# Side-chain requirements for a nanobody against an SCP2 domain

A surface that mixes exposed hydrophobic side chains with charged and polar groups poses a double problem: a binder must cover the former while replacing the water that it strips from the latter. The site studied here, on an SCP2 sterol-binding domain-containing protein from unclassified Caldilineaceae, was of this kind. All structures and outcomes were obtained by computation, and none was measured experimentally.

Target: MKSTTVHPVVLRLQATFQRLQEETKAMQAFGASGLVVRVRLEGHDQEILVDGRLQEVFWDPRPGRADLELHLPADLLHRILMEEASFRKSFMNGDIRSQGNVFRAMPFADLLQAARSIYQDLDARAP

Starting nanobody: EVQLVESGGGLVQAGESLRLSCAASGSTSNIFFMGWYRQPPGKQREGVAAIFFNGRPIYAESVKGRFAISKANAKNTVYLQMNSLRPEDTAVYYCKVDKDKRDYWGQGTQVTVSS

The predicted pose of the binder on its target:
């Protein structure tokens, strides 16, 4: 079944990254890596492209090659952001499928770590 | 604190093989992964191969099918079997251990592949 609605995790991440860019330097710090990371959510037509060179996040599918491509369930991404699962352990166990420059995943892991408190705060109050 | 000793580097001709080893000593509990990075002349350090605590290996695309990483758990030692070596594999190879979210690095061992 093909989903046409934006997954709740994606909507929450949109708000999270807006605040992250306004209130912190985490996206700028990620930008120092020069990485472009594409995240695909299993079972959904949704992609997230985190472009470190532009210091922007794109929420619609975009052409072009990412340095690192990650595939994972949306529920797992949610659980990682809620600190109910570990990015590192999920990567180790193969629960996150990866292609490209798999050795450079840590700047993205650091970005997600920086986003956790904002993501969790938004759960307490939906805008 | 972890100390790492690499060995097995050297000068070889293209098409030949080398086997690198990295022995970890000191406080070796809670190692998340052990692996190999390399720094080619004039370039940034790049990942080559690593093996996670659970035994699952990962490889850079440029070395898949030619290099194999393995681990001797009783010795806290990882090995990198490098087959079908090419001149572009010339680099200083560094062992890395990720323990308690900290990186520990060896001193490096030179691999030179002549054509």
């Amino acid at each position: 079944m093909k989903s046409t609605t934006v997954h709740p995790v994606v909507l929450r991440l949109q708000a999270t990254f807006q605040r992250l860019q306004e209130e912190t330097k985490a996206m700028q710090a990620f930008g120092a890596s020069g990485l472009v990371v594409r995240v695909r959510l299993e079972g959904h037509d949704q992609e997230i492209l985190v472009d470190g060179r532009l210091q922007e996040v794109f929420w619609d599918p975009r052409p072009g090659r990412a340095d690192l491509e990650l595939h994972l369930p949306a529920d797992l991404l949610h659980r990682i952001l809620m600190e109910e699962a570990s990015f590192r352990k999920s990567f180790m166990n193969g629960d996150i499928r990866s292609q490209g420059n798999v050795f450079r995943a840590m700047p993205f892991a650091d970005l997600l770590q920086a986003a956790r408190s904002i993501y969790q705060d938004l759960d307490a109050r939906a805008p | 604190e972890v100390q790492l000793v690499e060995s097995g580097g050297g000068l070889v001709q293209a098409g030949e093989s080398l086997r690198l080893s990295c022995a970890a000593s000191g406080s070796t509990s809670n190692i998340f992964f052990m692996g190999w990075y390399r720094q080619p002349p004039g370039k940034q350090r790049e990942g080559v191969a690593a093996i996670f605590f659970n035994g699952r290996p990962i490889y850079a695309e440029s070395v898949k099918g030619r290099f194999a990483i393995s681990k001797a758990n009783a010795k806290n030692t990882v090995y990198l079997q490098m087959n079908s070596l090419r001149p572009e594999d010339t680099a200083v190879y560094y062992c890395k251990v990720d323990k308690d979210k900290r990186d520990y690095w060896g001193q490096g061992t030179q691999v030179t592949v002549s054509s």

Numbering is sequential along each chain rather than by an antibody scheme. The site comprised the target's helical residues R88, F91, M92, N93 and M106 and loop residues G94, V102 and F103. Each step changed the nanobody and was compared with the working design, the best found up to that point.

## Step 1: F32L

In CDR1, F32 lay against the target's R88 and M92. With leucine there, the nanobody was a much poorer predicted binder, and the change was dropped. No reliable pose emerged, perhaps because leucine lacks a flat ring to cover those long side chains.

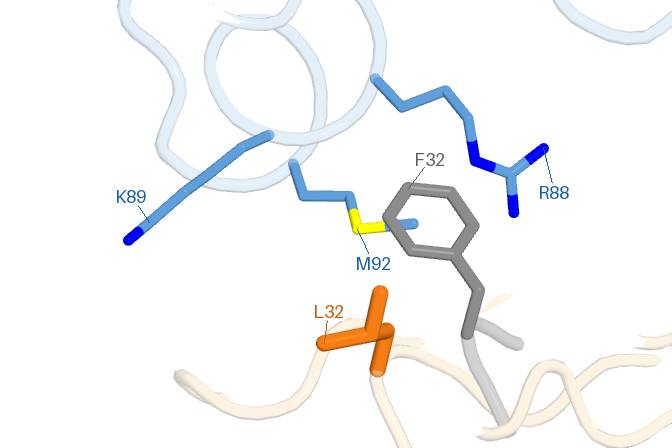
F32L near target R88, K89 and M92, with the old side chain gray, the new one orange and target residues blue. Each close-up shows one of several predicted models, with close polar atoms joined by dashes; the description keeps to bonds found in a majority of the models.

## Step 2: N54V/I58G

N54, in CDR2, touched target M92 and hydrogen-bonded to N93, while I58 rested on target F103. The double variant, a far poorer predicted binder, was discarded. It could not be placed with confidence. A polar group and a hydrophobic contact had been removed together, so neither could be blamed alone.

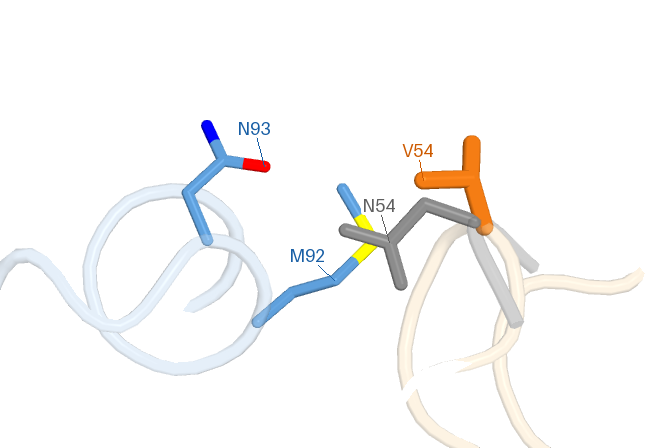
N54V beside target M92 and N93.

## Step 3: F32G

Glycine removed the side chain that covered target R88 and M92. This made a much poorer predicted binder, and F32 stayed. The pose became uncertain, again suggesting a need for the ring.

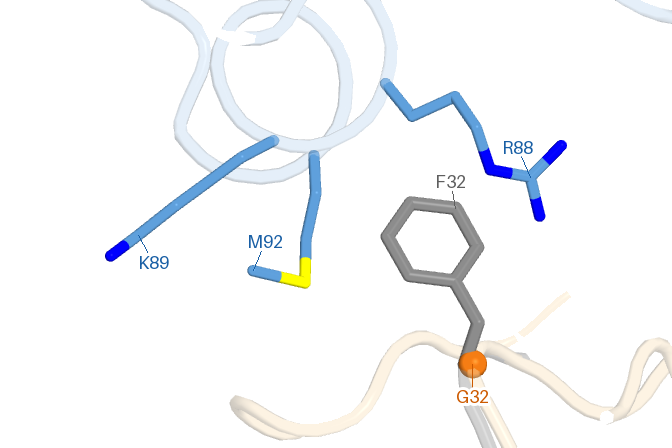
F32G with target R88, K89 and M92.

## Step 4: F33M

The neighbouring F33 had no persistent contact with the target. Methionine gave a better predicted binder, which became the working design. M33 made no lasting contact either, so the contacts did not explain the gain.

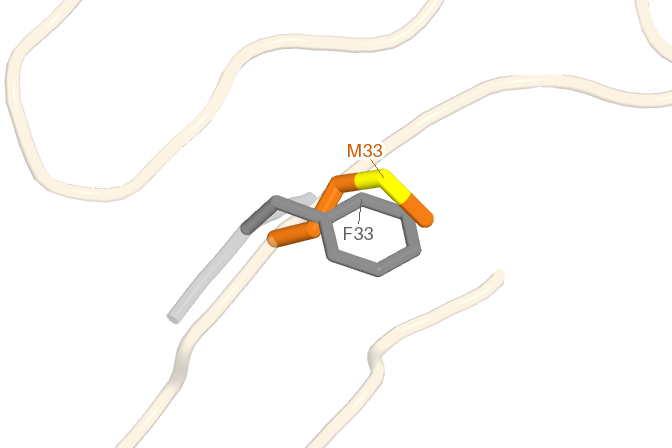
F33M, with no target residue close enough to draw.

## Step 5: F32L

Leucine again replaced the ring lying on target R88 and M92, now alongside M33. The variant was a far poorer predicted binder and was set aside. Its binding mode was unresolved; M33 had apparently not made the ring dispensable.

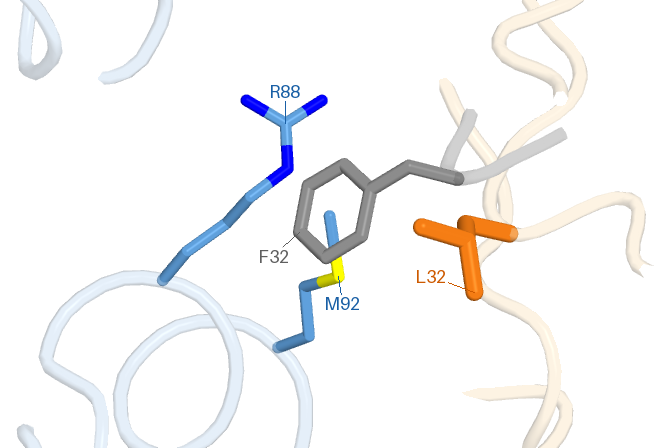
F32L next to target R88 and M92.

## Step 6: F32Y

Tyrosine added a hydroxyl to the same ring, over target R88 and M92. The result was a better predicted binder and was carried forward. Y32 preserved the packing and hydrogen-bonded to the backbone of R88, while the nanobody's N54 gained a hydrogen bond to the M92 backbone. The hydroxyl probably anchored the ring without sacrificing coverage.

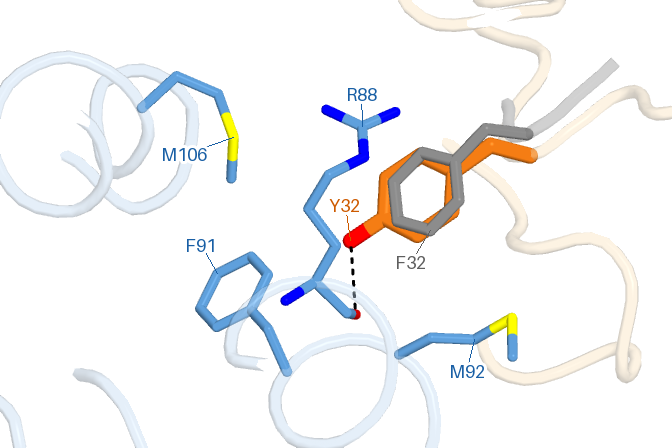
F32Y among target R88, F91, M92 and M106.

## Step 7: F53S/Y59R

By this stage F53, in CDR2, only grazed target M92, and Y59 only brushed target V102 and F103. Changing both produced a better predicted binder, which took over as the working design. S53 and R59 were just as peripheral, leaving the gain unexplained and attributable to neither individually.

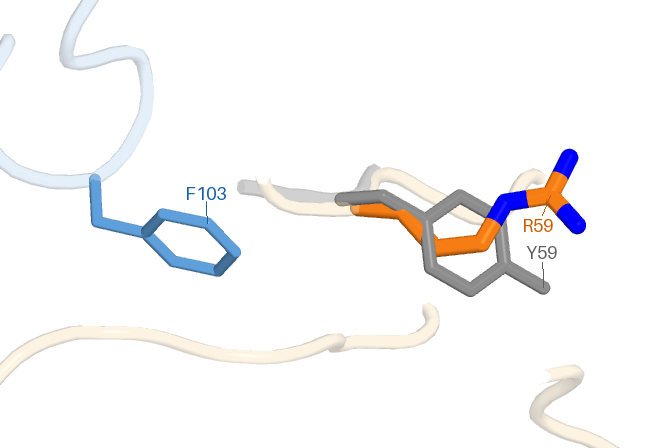
Y59R near target F103.

## Step 8: Y32G/N54T

Y32 covered target R88 and M92 and bonded to the R88 backbone; N54 touched M92 and bonded to N93. The pair of changes yielded a much poorer predicted binder and was rejected. No dependable pose was found. Given step 3, losing the ring may have sufficed, so threonine's own effect remained unknown.

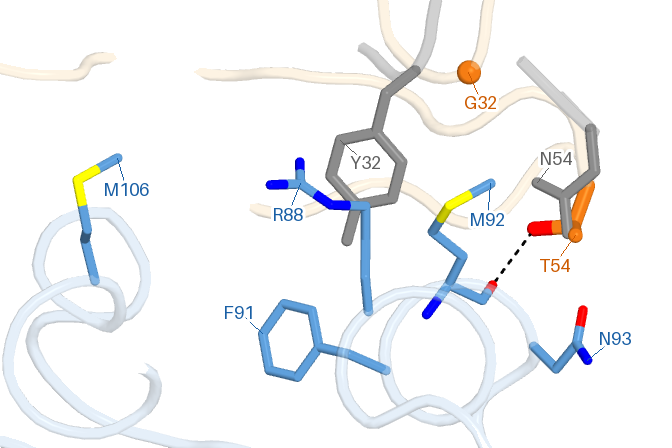
Y32G/N54T with target R88, F91, M92, N93 and M106.

## Step 9: F52N

F52, in CDR2, sat against the target's F91 and M92. Asparagine made the nanobody a far poorer predicted binder and was not kept. The model settled on no clear pose; a small amide presumably covered this hydrophobic patch badly.

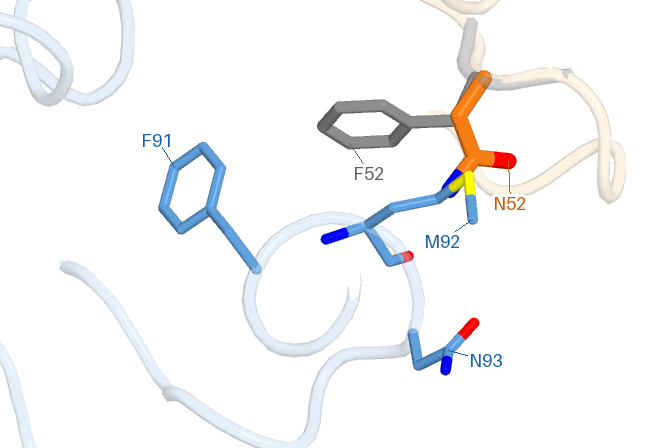
F52N facing target F91, M92 and N93.

## Step 10: A50G

A50, in CDR2, now made only glancing contact with target F103. The glycine variant was about as good a predicted binder, and the working design stood. G50 was similarly marginal, suggesting that the methyl group contributed little.

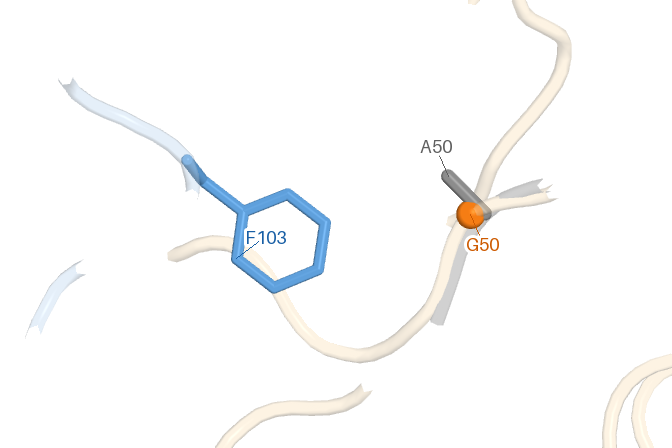
A50G beside target F103.

## Step 11: Y32F

This reversal removed the hydroxyl that bonded to the backbone of target R88. A poorer predicted binder resulted, so tyrosine was retained. F32 still covered R88 and M92 but lacked the hydrogen bond, supporting the interpretation of step 6.

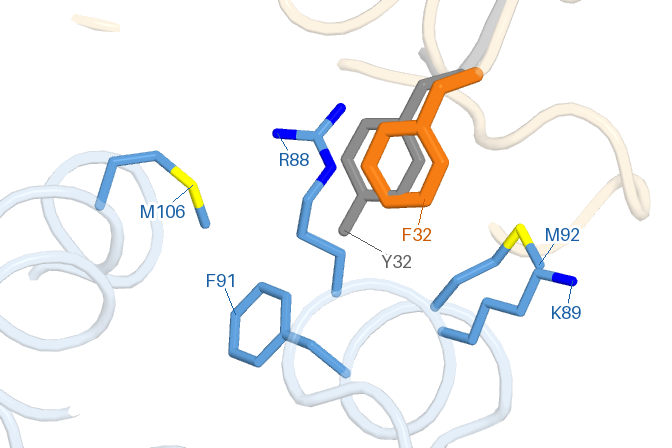
Y32F with target R88, K89, F91, M92 and M106.

## Step 12: K101Y

In CDR3, K101 lay along target R88. The tyrosine variant proved a poorer predicted binder and was abandoned. Y101 also packed against R88, but the nanobody's framework residue Y37 lost its contact with target F103. The rigid ring may have shifted the nanobody on the site.

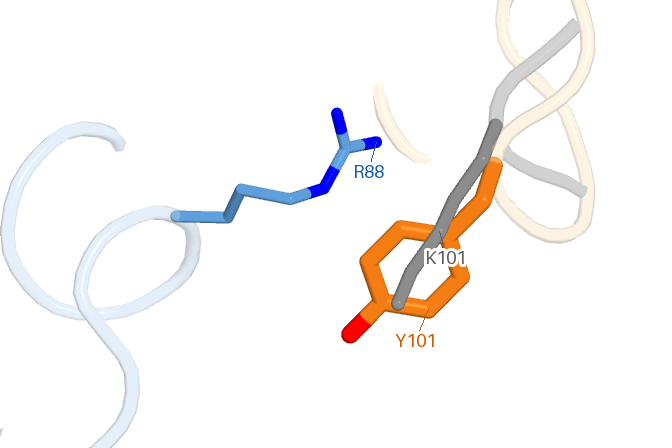
K101Y next to target R88.

## Step 13: R56K

R56, in CDR2, hydrogen-bonded to the backbone of target F91 and M92 and rested against G94. Lysine gave a much poorer predicted binder, and arginine remained. K56 scarcely reached F91 and M92. Since the charge was conserved, the reach and hydrogen-bonding geometry of the guanidinium group probably mattered.

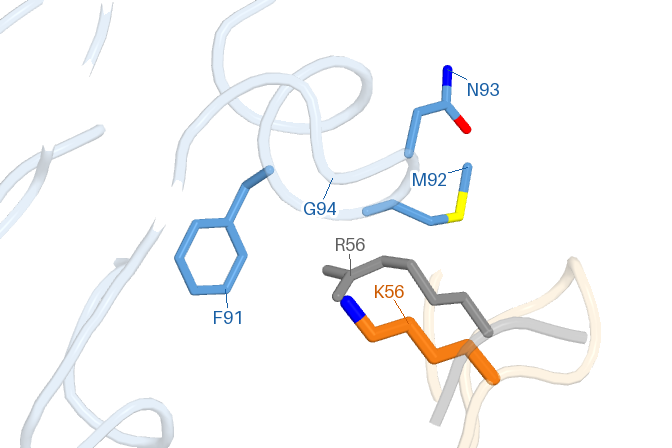
R56K near target F91, M92, N93 and G94.

## Step 14: F52I

Isoleucine replaced the ring resting on target F91 and M92. The variant was a far poorer predicted binder and went no further. It had no trustworthy pose, which suggested that hydrophobicity alone was insufficient here.

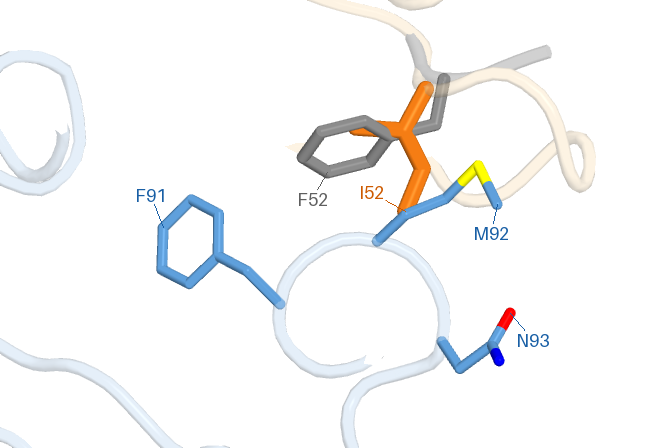
F52I beside target F91, M92 and N93.

## Step 15: F52W

Tryptophan enlarged the aromatic group facing target F91 and M92. What resulted was a much poorer predicted binder, and F52 was kept. The placement was again uncertain. Together with asparagine and isoleucine, this implied a space closely fitted to a phenyl ring.

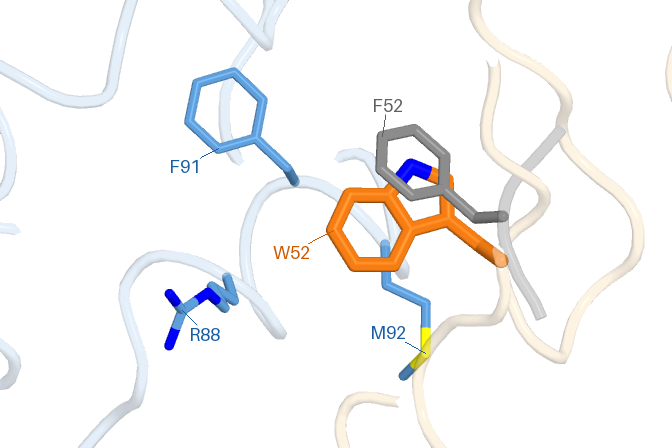
F52W with target R88, F91 and M92.

## Step 16: R102D

The nanobody's R102, in CDR3, made no sustained contact with the target. Reversing its charge gave a poorer predicted binder, which was not adopted. D102 also stayed clear of the target, so the contacts offered no explanation.

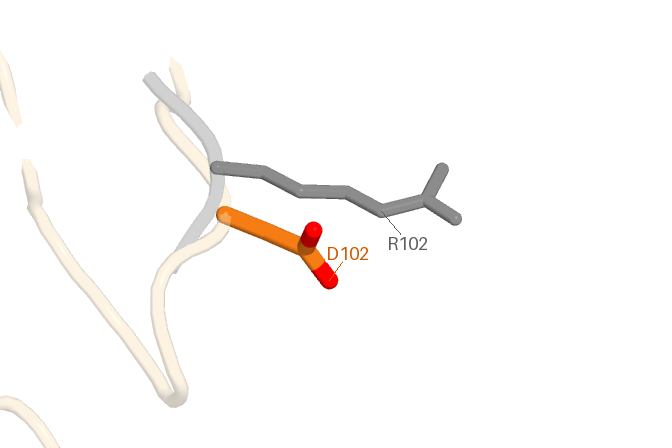
R102D, with no target residue near enough to show.

## Step 17: N54P

Proline replaced the asparagine that touched target M92 and hydrogen-bonded to N93. The nanobody became a far poorer predicted binder, and the change was discarded. No convincing pose remained. Proline both removes the amide and constrains the backbone, and either could have been responsible.

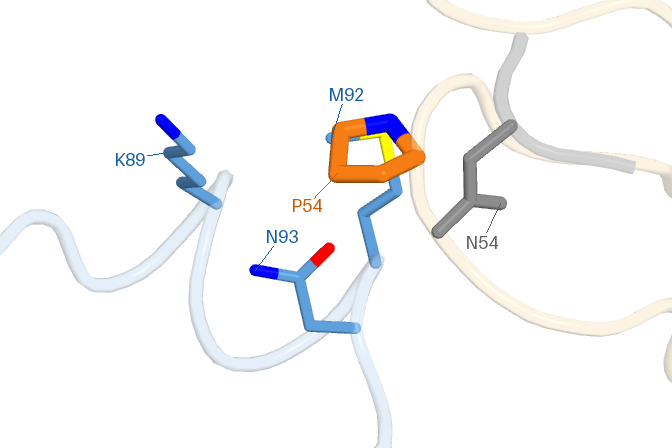
N54P near target K89, M92 and N93.

## Step 18: A50G/K101R

A50 skimmed target F103, and K101 lay against target R88. The double variant was neither a better nor a poorer predicted binder to any clear degree, so the working design was unchanged. G50 remained marginal, while R101 packed on R88 and brought a like charge close to it. A long, flexible side chain seemed tolerated, with packing perhaps offsetting repulsion.

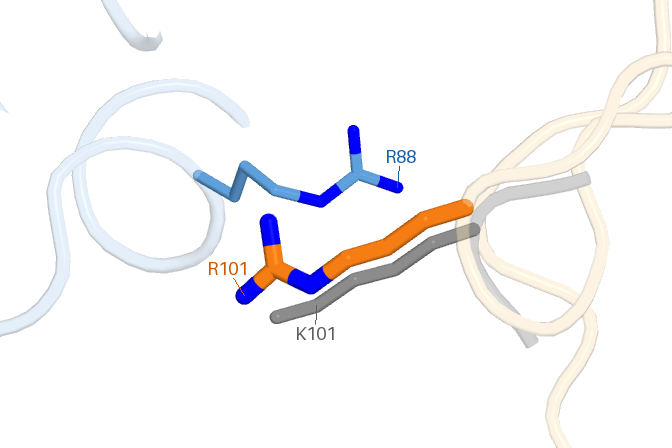
K101R beside target R88.

## The resulting design and the demands of the site

The best design overall, reached at step 7, carried F32Y/F33M/F53S/Y59R. It was a much better predicted binder than the starting nanobody, although its interface was modelled with only moderate confidence.

Final nanobody: EVQLVESGGGLVQAGESLRLSCAASGSTSNIYMMGWYRQPPGKQREGVAAIFSNGRPIRAESVKGRFAISKANAKNTVYLQMNSLRPEDTAVYYCKVDKDKRDYWGQGTQVTVSS

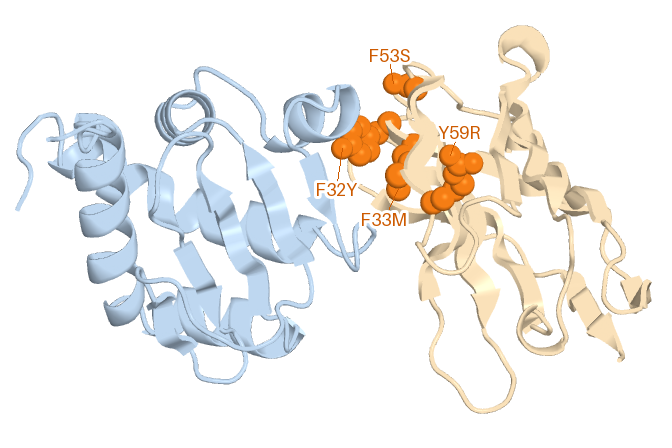
The whole final complex, with the target pale blue, the nanobody pale orange and side chains that differ from the start as orange spheres.

The predictions favored an interface built around the target's R88, F91, M92 and N93. Nanobody position 32 needed an aromatic ring over R88 and M92, preferably tyrosine for its backbone hydrogen bond. Position 52 suited phenylalanine against F91 and M92, and position 56 suited arginine, bonded to their backbone. Asparagine at 54 supplied a partner for N93, though only proline was tested there in isolation.

On the flanks, the nanobody's D98 formed a salt bridge with target R88, while Y37 and I58 covered target F103; none was varied alone. Position 101 accepted lysine or, alongside A50G, arginine. The predictions also favored M33 and the S53/R59 pair, for reasons the contacts did not reveal. They argued against leucine or glycine at nanobody position 32, asparagine, isoleucine or tryptophan at 52, proline at 54, lysine at 56, tyrosine at 101 and aspartate at 102.